# Mutating an antibody against a bacterial ferredoxin

The target was a ferredoxin from Geobacteraceae, one of a family of small iron-sulfur proteins that carry electrons.

Target sequence: MTKAPLVDKDVCISCGLCVDNIPDVFRFDDDNKAECFDPNGAAEDVIQSDAIDACPVSCISWSTDPDYLKSFA

Starting antibody Fv: VH: QVQLVQSGAEVKKPGASVKVSCKASGYTILRDSTHWVRQAPGQGLEWMGRIKPFDGDTKYAPRLQDRVTMTRDTSTSTVYMELSSLRSEDTAVYYCARSISSNYNEKSVWGQGTTVTVSS VL: DVVMTQSPLSLPVTLGQPASISCKSSQSLQNEYGYNFLNWFQQRPGQSPRRLIYKASNRDSGVPDRFSGSGSGTDFTLKISRVEAEDVGVYYCMQTFEKPRTFGQGTRLEIK

The two are predicted to dock like this:
């Protein structure tokens, strides 16, 4: 995989929109912030439209950081 | 499947420290937070804190933050909890666990518990 | 800290009958988007706890459907529709709304 959605947890307002829209990709973490747990849980265009574009504070972006991508082993 | 295996029982004197290990088996990297929860004999559960093994970020219960330290070793998939300046009221079973705060349908994973006895 | 108060603390139940456990929080566990940050745990005698319910009403994988959670805000309930012998143990609610995470005192379920 070459990219995954990354939530800026300092910006996230815990609205749950991405968690509700794409529960196979996003969950609440231990700080009640959204996080991606499975970037393969939905198609990229679904993640873009239903999480990234839909986020009311724009806290989700695509990351290509190799260390981040490896964490989904 | 993931299992959490904890180090063995400890007997300590007041004023000493204890370090309990929690090793994940089933994969080498812990993405989810590892929580520590203790239970004194005949008592309920007390949350002590959590560590995110991926980046080492910690949060401790305020009652314990002066005495507790949580660390991880990603190369061995192990997290540690160290409690210093032990008192008799620290006598408890200490559990590591994942997914206790998560909002996702995940199988709950708890270690078997480590009994720490503090007595003079 | 958020205080979690369970009732009853002791719950003797006849096999096959329903059981209900209440959990009340000292402040709302519901965020402005309607999520309730309340989990339920079971601890069988001599065992580690296990999570039964997350976000007030969602059952974990492998948890029998006789367990259900409900409630919102400050008032939450765990129900067991037909108690079985394997359900003996202590049940805890835990809030995940803020840190430190805090548990209720526990409810000991016994077969009478």
């Amino acid at each position: 995989m070459t990219k995954a959605p990354l939530v800026d947890k300092d910006v996230c307002i815990s609205c749950g929109l991405c968690v509700d829209n794409i529960p196979d990709v996003f969950r609440f973490d231990d700080d009640n912030k959204a996080e991606c747990f499975d970037p393969n849980g939905a198609a990229e265009d679904v993640i873009q439209s239903d999480a990234i574009d839909a986020c009311p504070v724009s806290c989700i972006s695509w990351s290509t950081d190799p260390d981040y991508l490896k964490s989904f082993a | 499947q993931v299992q959490l295996v904890q180090s063995g029982a400890e007997v300590k004197k007041p004023g000493a420290s204890v370090k309990v290990s929690c090793k994940a088996s089933g994969y080498t990297i812990l993405r989810d937070s590892t929580h520590w929860v203790r239970q004194a004999p005949g008592q309920g559960l007390e949350w002590m804190g959590r560590i995110k093994p991926f980046d080492g970020d910690t949060k401790y219960a305020p009652r314990l933050q002066d005495r507790v330290t949580m660390t991880r070793d990603t190369s061995t998939s192990t997290v540690y909890m160290e409690l210093s300046s032990l008192r008799s009221e620290d006598t408890a079973v200490y559990y590591c666990a994942r997914s206790i705060s998560s909002n996702y349908n995940e199988k709950s994973v708890w270690g078997q518990g480590t009994t720490v006895t503090v007595s003079s | 800290d958020v205080v979690m108060t369970q009732s009853p603390l002791s719950l003797p139940v006849t096999l096959g009958q329903p059981a209900s456990i209440s959990c009340k929080s000292s402040q709302s566990l519901q965020n402005e988007y309607g999520y309730n940050f309340l989990n339920w745990f079971q601890q069988r005698p001599g065992q580690s706890p296990r999570r039964l319910i997350y976000k007030a009403s969602n059952r974990d994988s492998g948890v029998p459907d006789r367990f259900s959670g409900s409630g919102s805000g400050t008032d939450f309930t765990l129900k067991i529709s037909r108690v079985e012998a394997e359900d003996v143990g202590v049940y805890y609610c835990m809030q995940t709304f803020e840190k430190p995470r805090t548990f209720g005192q526990g409810t000991r379920l016994e077969i009478k």

The site centred on the target's R27, F28, acidic D29 to D31 and N32, with F37 nearby. It also took in the loop from I13 to G16 and a C-terminal helix bearing S71 and F72.

Antibody residues are marked VH or VL and numbered sequentially along each chain; unmarked residues belong to the target. All structures and outcomes here came from computed predictions of the interface, not from binding measurements. Each round was compared with the current lead, initially the starting Fv.

## Round 1: VH N to S at position 103

VH N103, in CDR-H3, lay against the target's R27 and F28 and hydrogen-bonded to the F28 backbone. Shortening it to serine was predicted to be neutral, and the mutation was not kept. Serine retained only the packing with F28, suggesting that the hydrogen bond had contributed little.

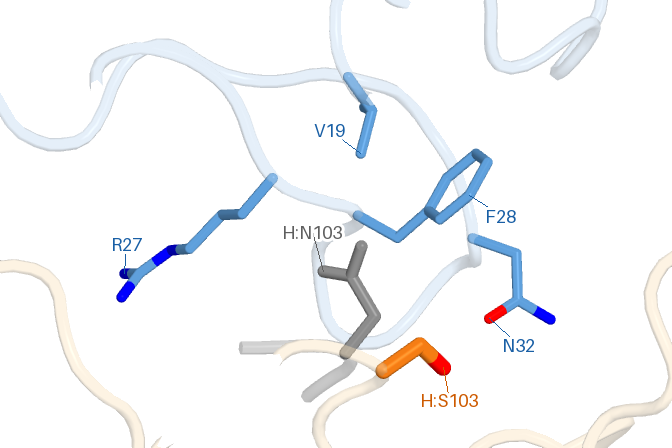
VH N to S at position 103, with the old side chain in gray, the new one in orange and target residues, including R27 and F28, in blue. Here and below, any dashes link polar atoms that lie close in one sampled model; the discussion ignores those that don't recur across predictions.

## Round 2: VH F to Y at position 54, S to R at 101 and N to Y at 103

VH F54 rested on the target's S71, VH S101 grazed D30, and VH N103 met R27 and F28. The triple mutant scored about level with the current lead, which stayed in place.

VH Y54 still touched S71, VH R101 reached F37 and the like-charged R27, and VH Y103 moved to N40 and G41. Gains and losses may have cancelled out.

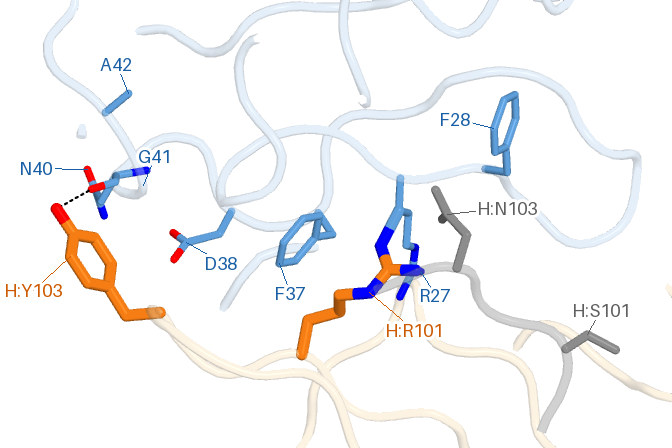
VH N to Y at position 103 and S to R at 101 near target R27, F37 and N40, with the old binder overlaid on the new pose.

## Round 3: VL F to T at position 97

In CDR-L3, VL F97 hydrogen-bonded to the target's N32 through its backbone. Threonine was predicted to be neutral and was set aside. It only brushed N32, but VH N103 gained a hydrogen bond to that residue, perhaps compensating.

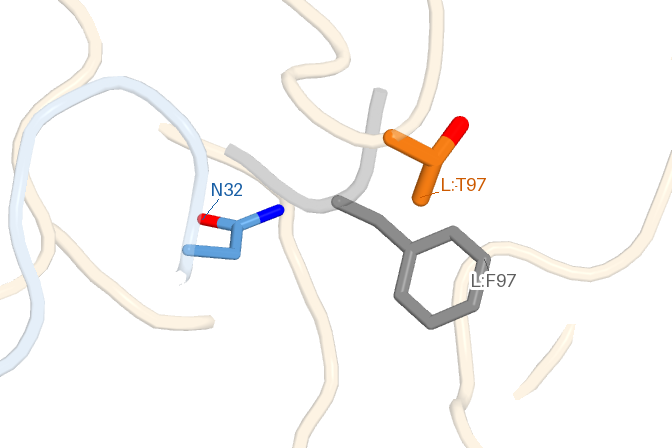
VL F to T at position 97 beside target N32.

## Round 4: VL F to W at position 37

The ring of VL F37, in CDR-L1, sat against the target's F28 and N32. Tryptophan scored above the current lead and was carried forward.

It touched the same residues, while VL Y35 lost its hydrogen bond to the G16 backbone. The larger indole ring probably covered this patch more fully, though the contacts alone did not explain the gain.

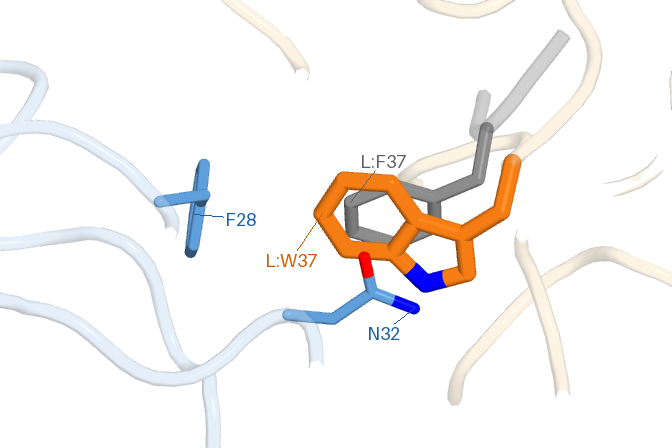
VL F to W at position 37 with target F28 and N32.

## Round 5: VH S to N at position 33

VH S33, in CDR-H1, leaned on the target's D30. With asparagine there, the prediction was neutral and the current lead stood. The longer side chain met D30 in the same way, apparently adding nothing useful.

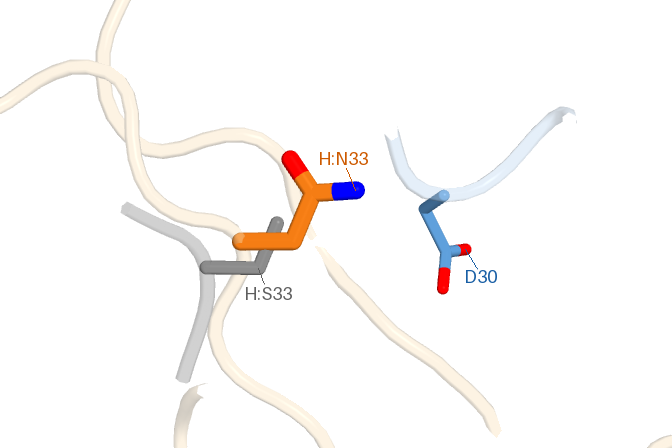
VH S to N at position 33 next to target D30.

## Round 6: VL N to T at position 31

VL N31, in CDR-L1, hydrogen-bonded to the backbone of the target's S14. Threonine scored about the same and was not adopted. It made no lasting contact, and VL Y33 slipped off I13, so this edge of the interface seemed to carry little weight.

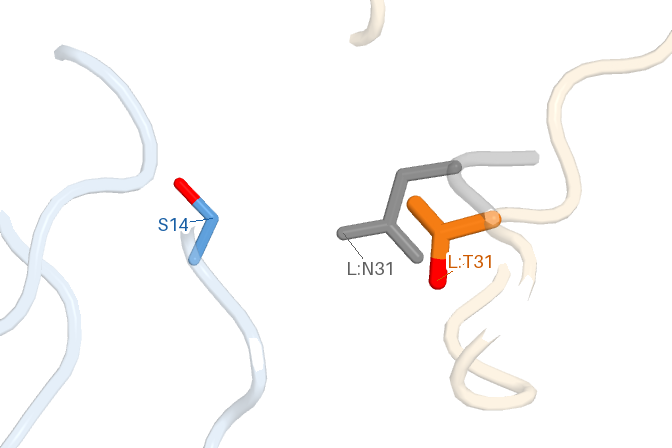
VL N to T at position 31 near target S14.

## Round 7: VH T to N at position 28 and N to T at 105, VL R to K at 101

Neither VH T28 in CDR-H1 nor VH N105 in CDR-H3 had a stable target contact, while VL R101 hydrogen-bonded to the D30 backbone. Together, the mutations were predicted to be strongly beneficial, and all three entered the current lead.

VH N28 hydrogen-bonded to the backbone of S71 and A73. VH T105 hydrogen-bonded to R27 and nestled against it and F37, a setting suited to threonine's hydroxyl and methyl groups. VL K101 preserved the D30 bond. Elsewhere, VH L30 reached S71, VH F54 reached D67, and the VH R31 backbone bonded to R27. A broader hold on R27 and the helix was the likely cause, but no single mutation could be credited.

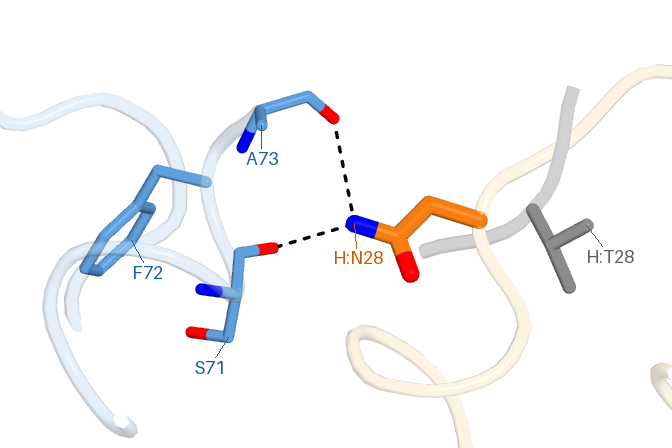
VH T to N at position 28 near target S71, F72 and A73, with the old binder overlaid on the new pose.

## Round 8: VH S to G at position 101

By now VH S101 sat against the target's D30, hydrogen-bonding through both backbone and side chain. The glycine variant scored above the current lead and replaced it.

Glycine kept the backbone bond, the backbones of VH S99 and VH I100 also bonded to D30, and VH N103 gained contact with D29. Glycine's flexibility plausibly let CDR-H3 curl around the aspartate, whose carboxylate is a good partner for backbone NH groups.

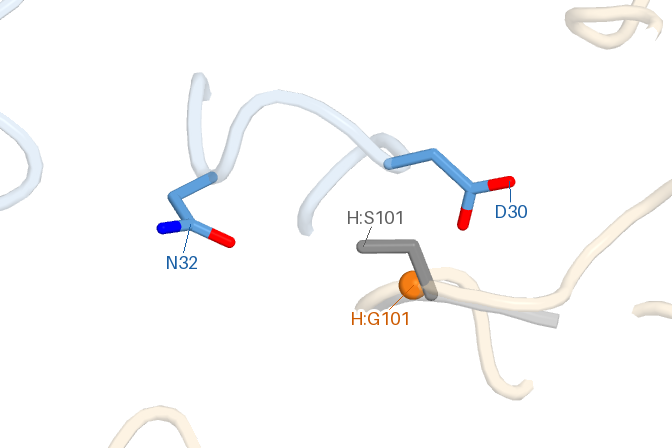
VH S to G at position 101 with target D30 and N32.

## Round 9: VH R to H at position 31, Y to K at 104 and E to D at 106

VH R31 hydrogen-bonded to the target's R27, C36 and S71 and lay along S71 and F72. VH Y104 rested on R27, and VH E106 formed a salt bridge with it. This combination scored far below the current lead and was dropped.

VH H31 kept contact with R27, S71 and F72 but lost C36. Neither VH K104 nor VH D106 held the target, and VH S99 and VH I100 lost their D30 bonds. A new salt bridge from VH D32 to R27 apparently could not offset these losses, whose separate costs were unresolved.

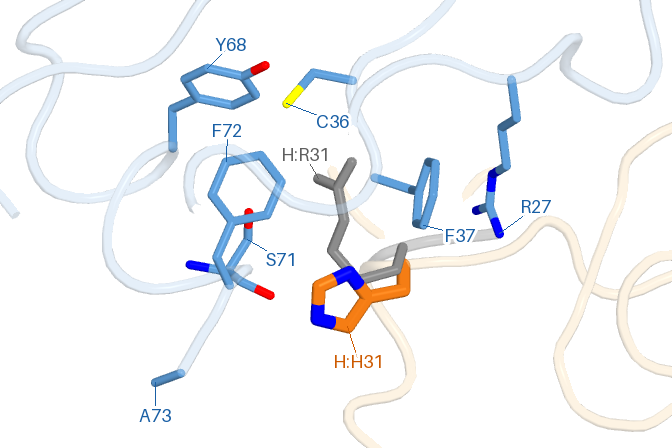
VH R to H at position 31 among target R27, C36, S71 and F72.

## Round 10: VH P to D at position 53

VH P53, in CDR-H2, made no consistent contact with the target. Aspartate was predicted to be strongly deleterious, so proline stayed.

The aspartate found no partner either, yet the bonds from VH S99 and VH I100 to D30 disappeared. The effect was presumably indirect: proline may have braced the loop, or extra negative charge may have suited this acidic site poorly.

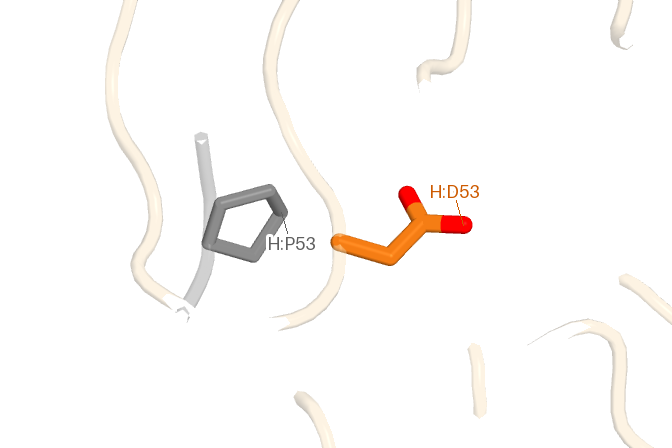
VH P to D at position 53, with no target residue close enough to draw.

## Round 11: VH S to K at position 99 and G to R at 101, VL Y to M at 35

The backbones of VH S99 and VH G101 hydrogen-bonded to the target's D30, while VL Y35 touched G16 and F28 and bonded to D20. The variant scored far below the current lead and was discarded.

Its placement on the target was too uncertain to read contacts from. Long side chains may have disrupted the turn around D30, but VH R101 had been tolerated in round 2's different background, and losing the tyrosine could also have mattered.

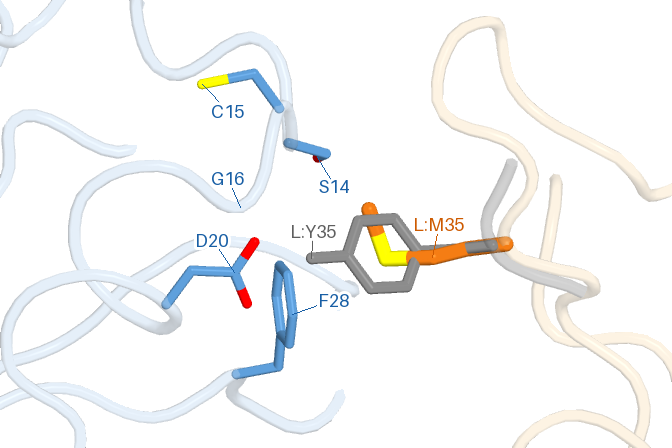
VL Y to M at position 35 with target G16, D20 and F28.

## Round 12: VH Y to P at position 104

VH Y104 lay against the target's R27. Proline was predicted to be deleterious here and was rejected.

It scarcely reached R27, and VH S99 lost its D30 bond, although VH D32 gained a salt bridge to R27 and VH S33 met D30. Aromatic rings pair well with arginine, so the cost may have come from removing the ring, constraining the backbone, or both.

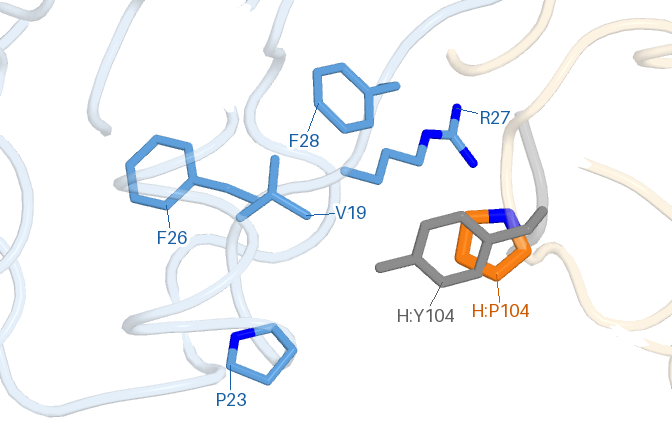
VH Y to P at position 104 near target F26, R27 and F28.

## Round 13: VL K to E at position 99

VL K99, in CDR-L3, had formed a salt bridge with the target's D31 at the start but had no persistent contact in the current lead. Reversing its charge was predicted to be neutral, and lysine was retained. Glutamate sat near the like-charged D31, perhaps exposed enough for water to soften the repulsion.

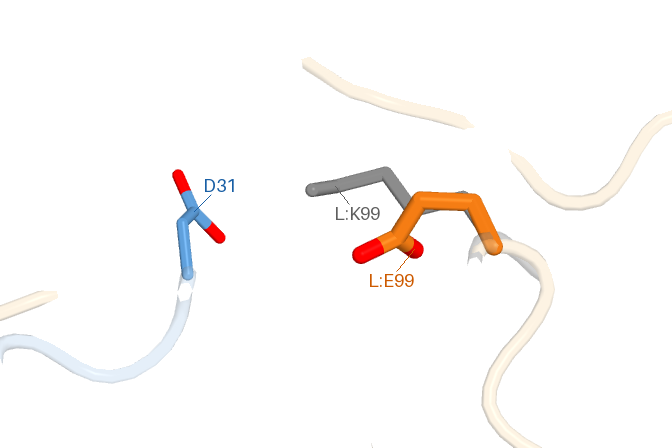
VL K to E at position 99 beside target D31.

## Round 14: VL W to F at position 37

VL W37 covered the target's F28 and N32. Restoring the original phenylalanine scored far below the current lead, so tryptophan remained. The smaller ring held N32 but lost F28, supporting the idea that the indole's reach mattered, seemingly more now than in round 4.

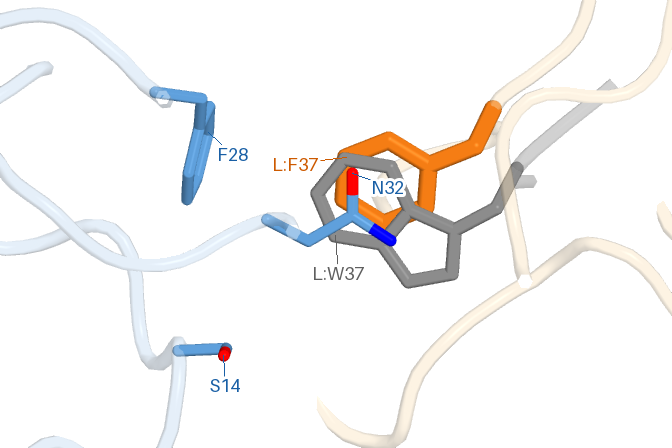
VL W to F at position 37 with target S14, F28 and N32.

## Round 15: VH S to Y at position 99 and N to V at 103, VL Y to A at 33

VH S99 and VH N103 made backbone hydrogen bonds to the target's D30, the latter also touching R27 and D29. VL Y33 lay across I13 and C15. The set was predicted to be strongly deleterious and was not kept.

VH V103 preserved its position's contacts, but VH Y99 only skimmed R27 and D30, and VL A33 lost I13. VH R31 also lost its R27 bond, and VH F54 left S71. Bulk at VH position 99 may have distorted the loop, though that mutation was never tested alone.

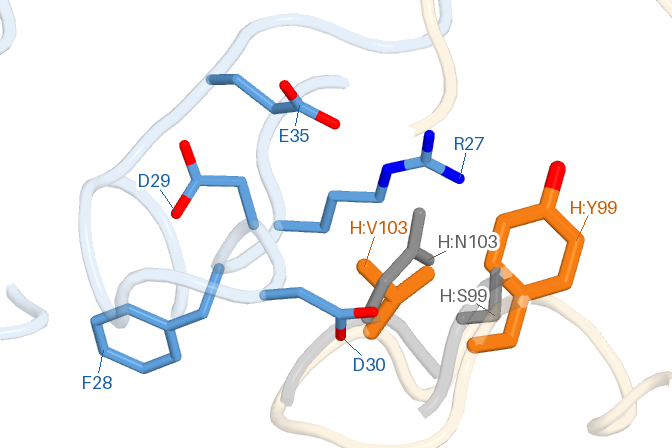
VH N to V at position 103 and S to Y at 99 near target R27, D29 and D30.

## The resulting design and what the target wanted

The best design came from round 8 and scored far above the start. In VH it carried T to N at position 28, S to G at 101 and N to T at 105; in VL, F to W at position 37 and R to K at 101.

Final sequence: VH: QVQLVQSGAEVKKPGASVKVSCKASGYNILRDSTHWVRQAPGQGLEWMGRIKPFDGDTKYAPRLQDRVTMTRDTSTSTVYMELSSLRSEDTAVYYCARSIGSNYTEKSVWGQGTTVTVSS VL: DVVMTQSPLSLPVTLGQPASISCKSSQSLQNEYGYNWLNWFQQRPGQSPRRLIYKASNRDSGVPDRFSGSGSGTDFTLKISRVEAEDVGVYYCMQTFEKPKTFGQGTRLEIK

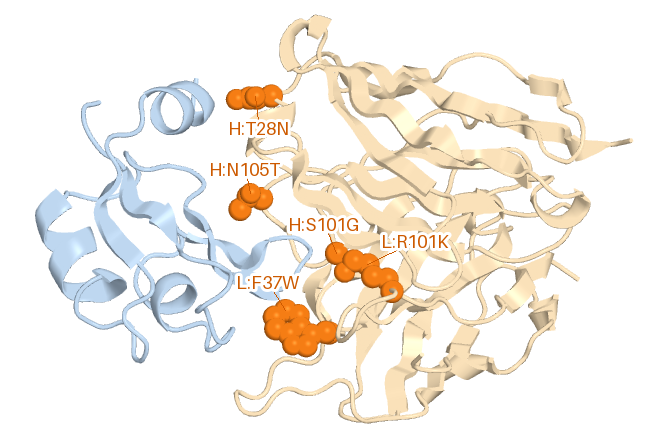
The whole final complex, with the target in pale blue, the binder in pale orange and side chains that differ from the start as orange spheres.

The predictions favored a CDR-H3 that wrapped the target's D30 in backbone hydrogen bonds from VH positions 99 to 103, with glycine at 101. They also favored a large aromatic, VL W37, across F28 and N32. These two choices had the clearest support from single mutations.

Around the target's R27, the preferred design placed an aromatic VH Y104, a small polar VH T105 and an acidic VH E106. Polar VH N28, long VH R31 and aromatic VH F54 engaged the helix. Positive VH R50 and VH K52 paired with the acidic stretch, though neither was varied.

The predictions disfavored shrinking VL W37, replacing VH P53 with aspartate and putting proline at VH position 104. Bulky residues at VH position 99 also looked risky, but appeared only in combinations. Most deleterious variants lost backbone bonds to D30, making that turn the feature to check after any mutation.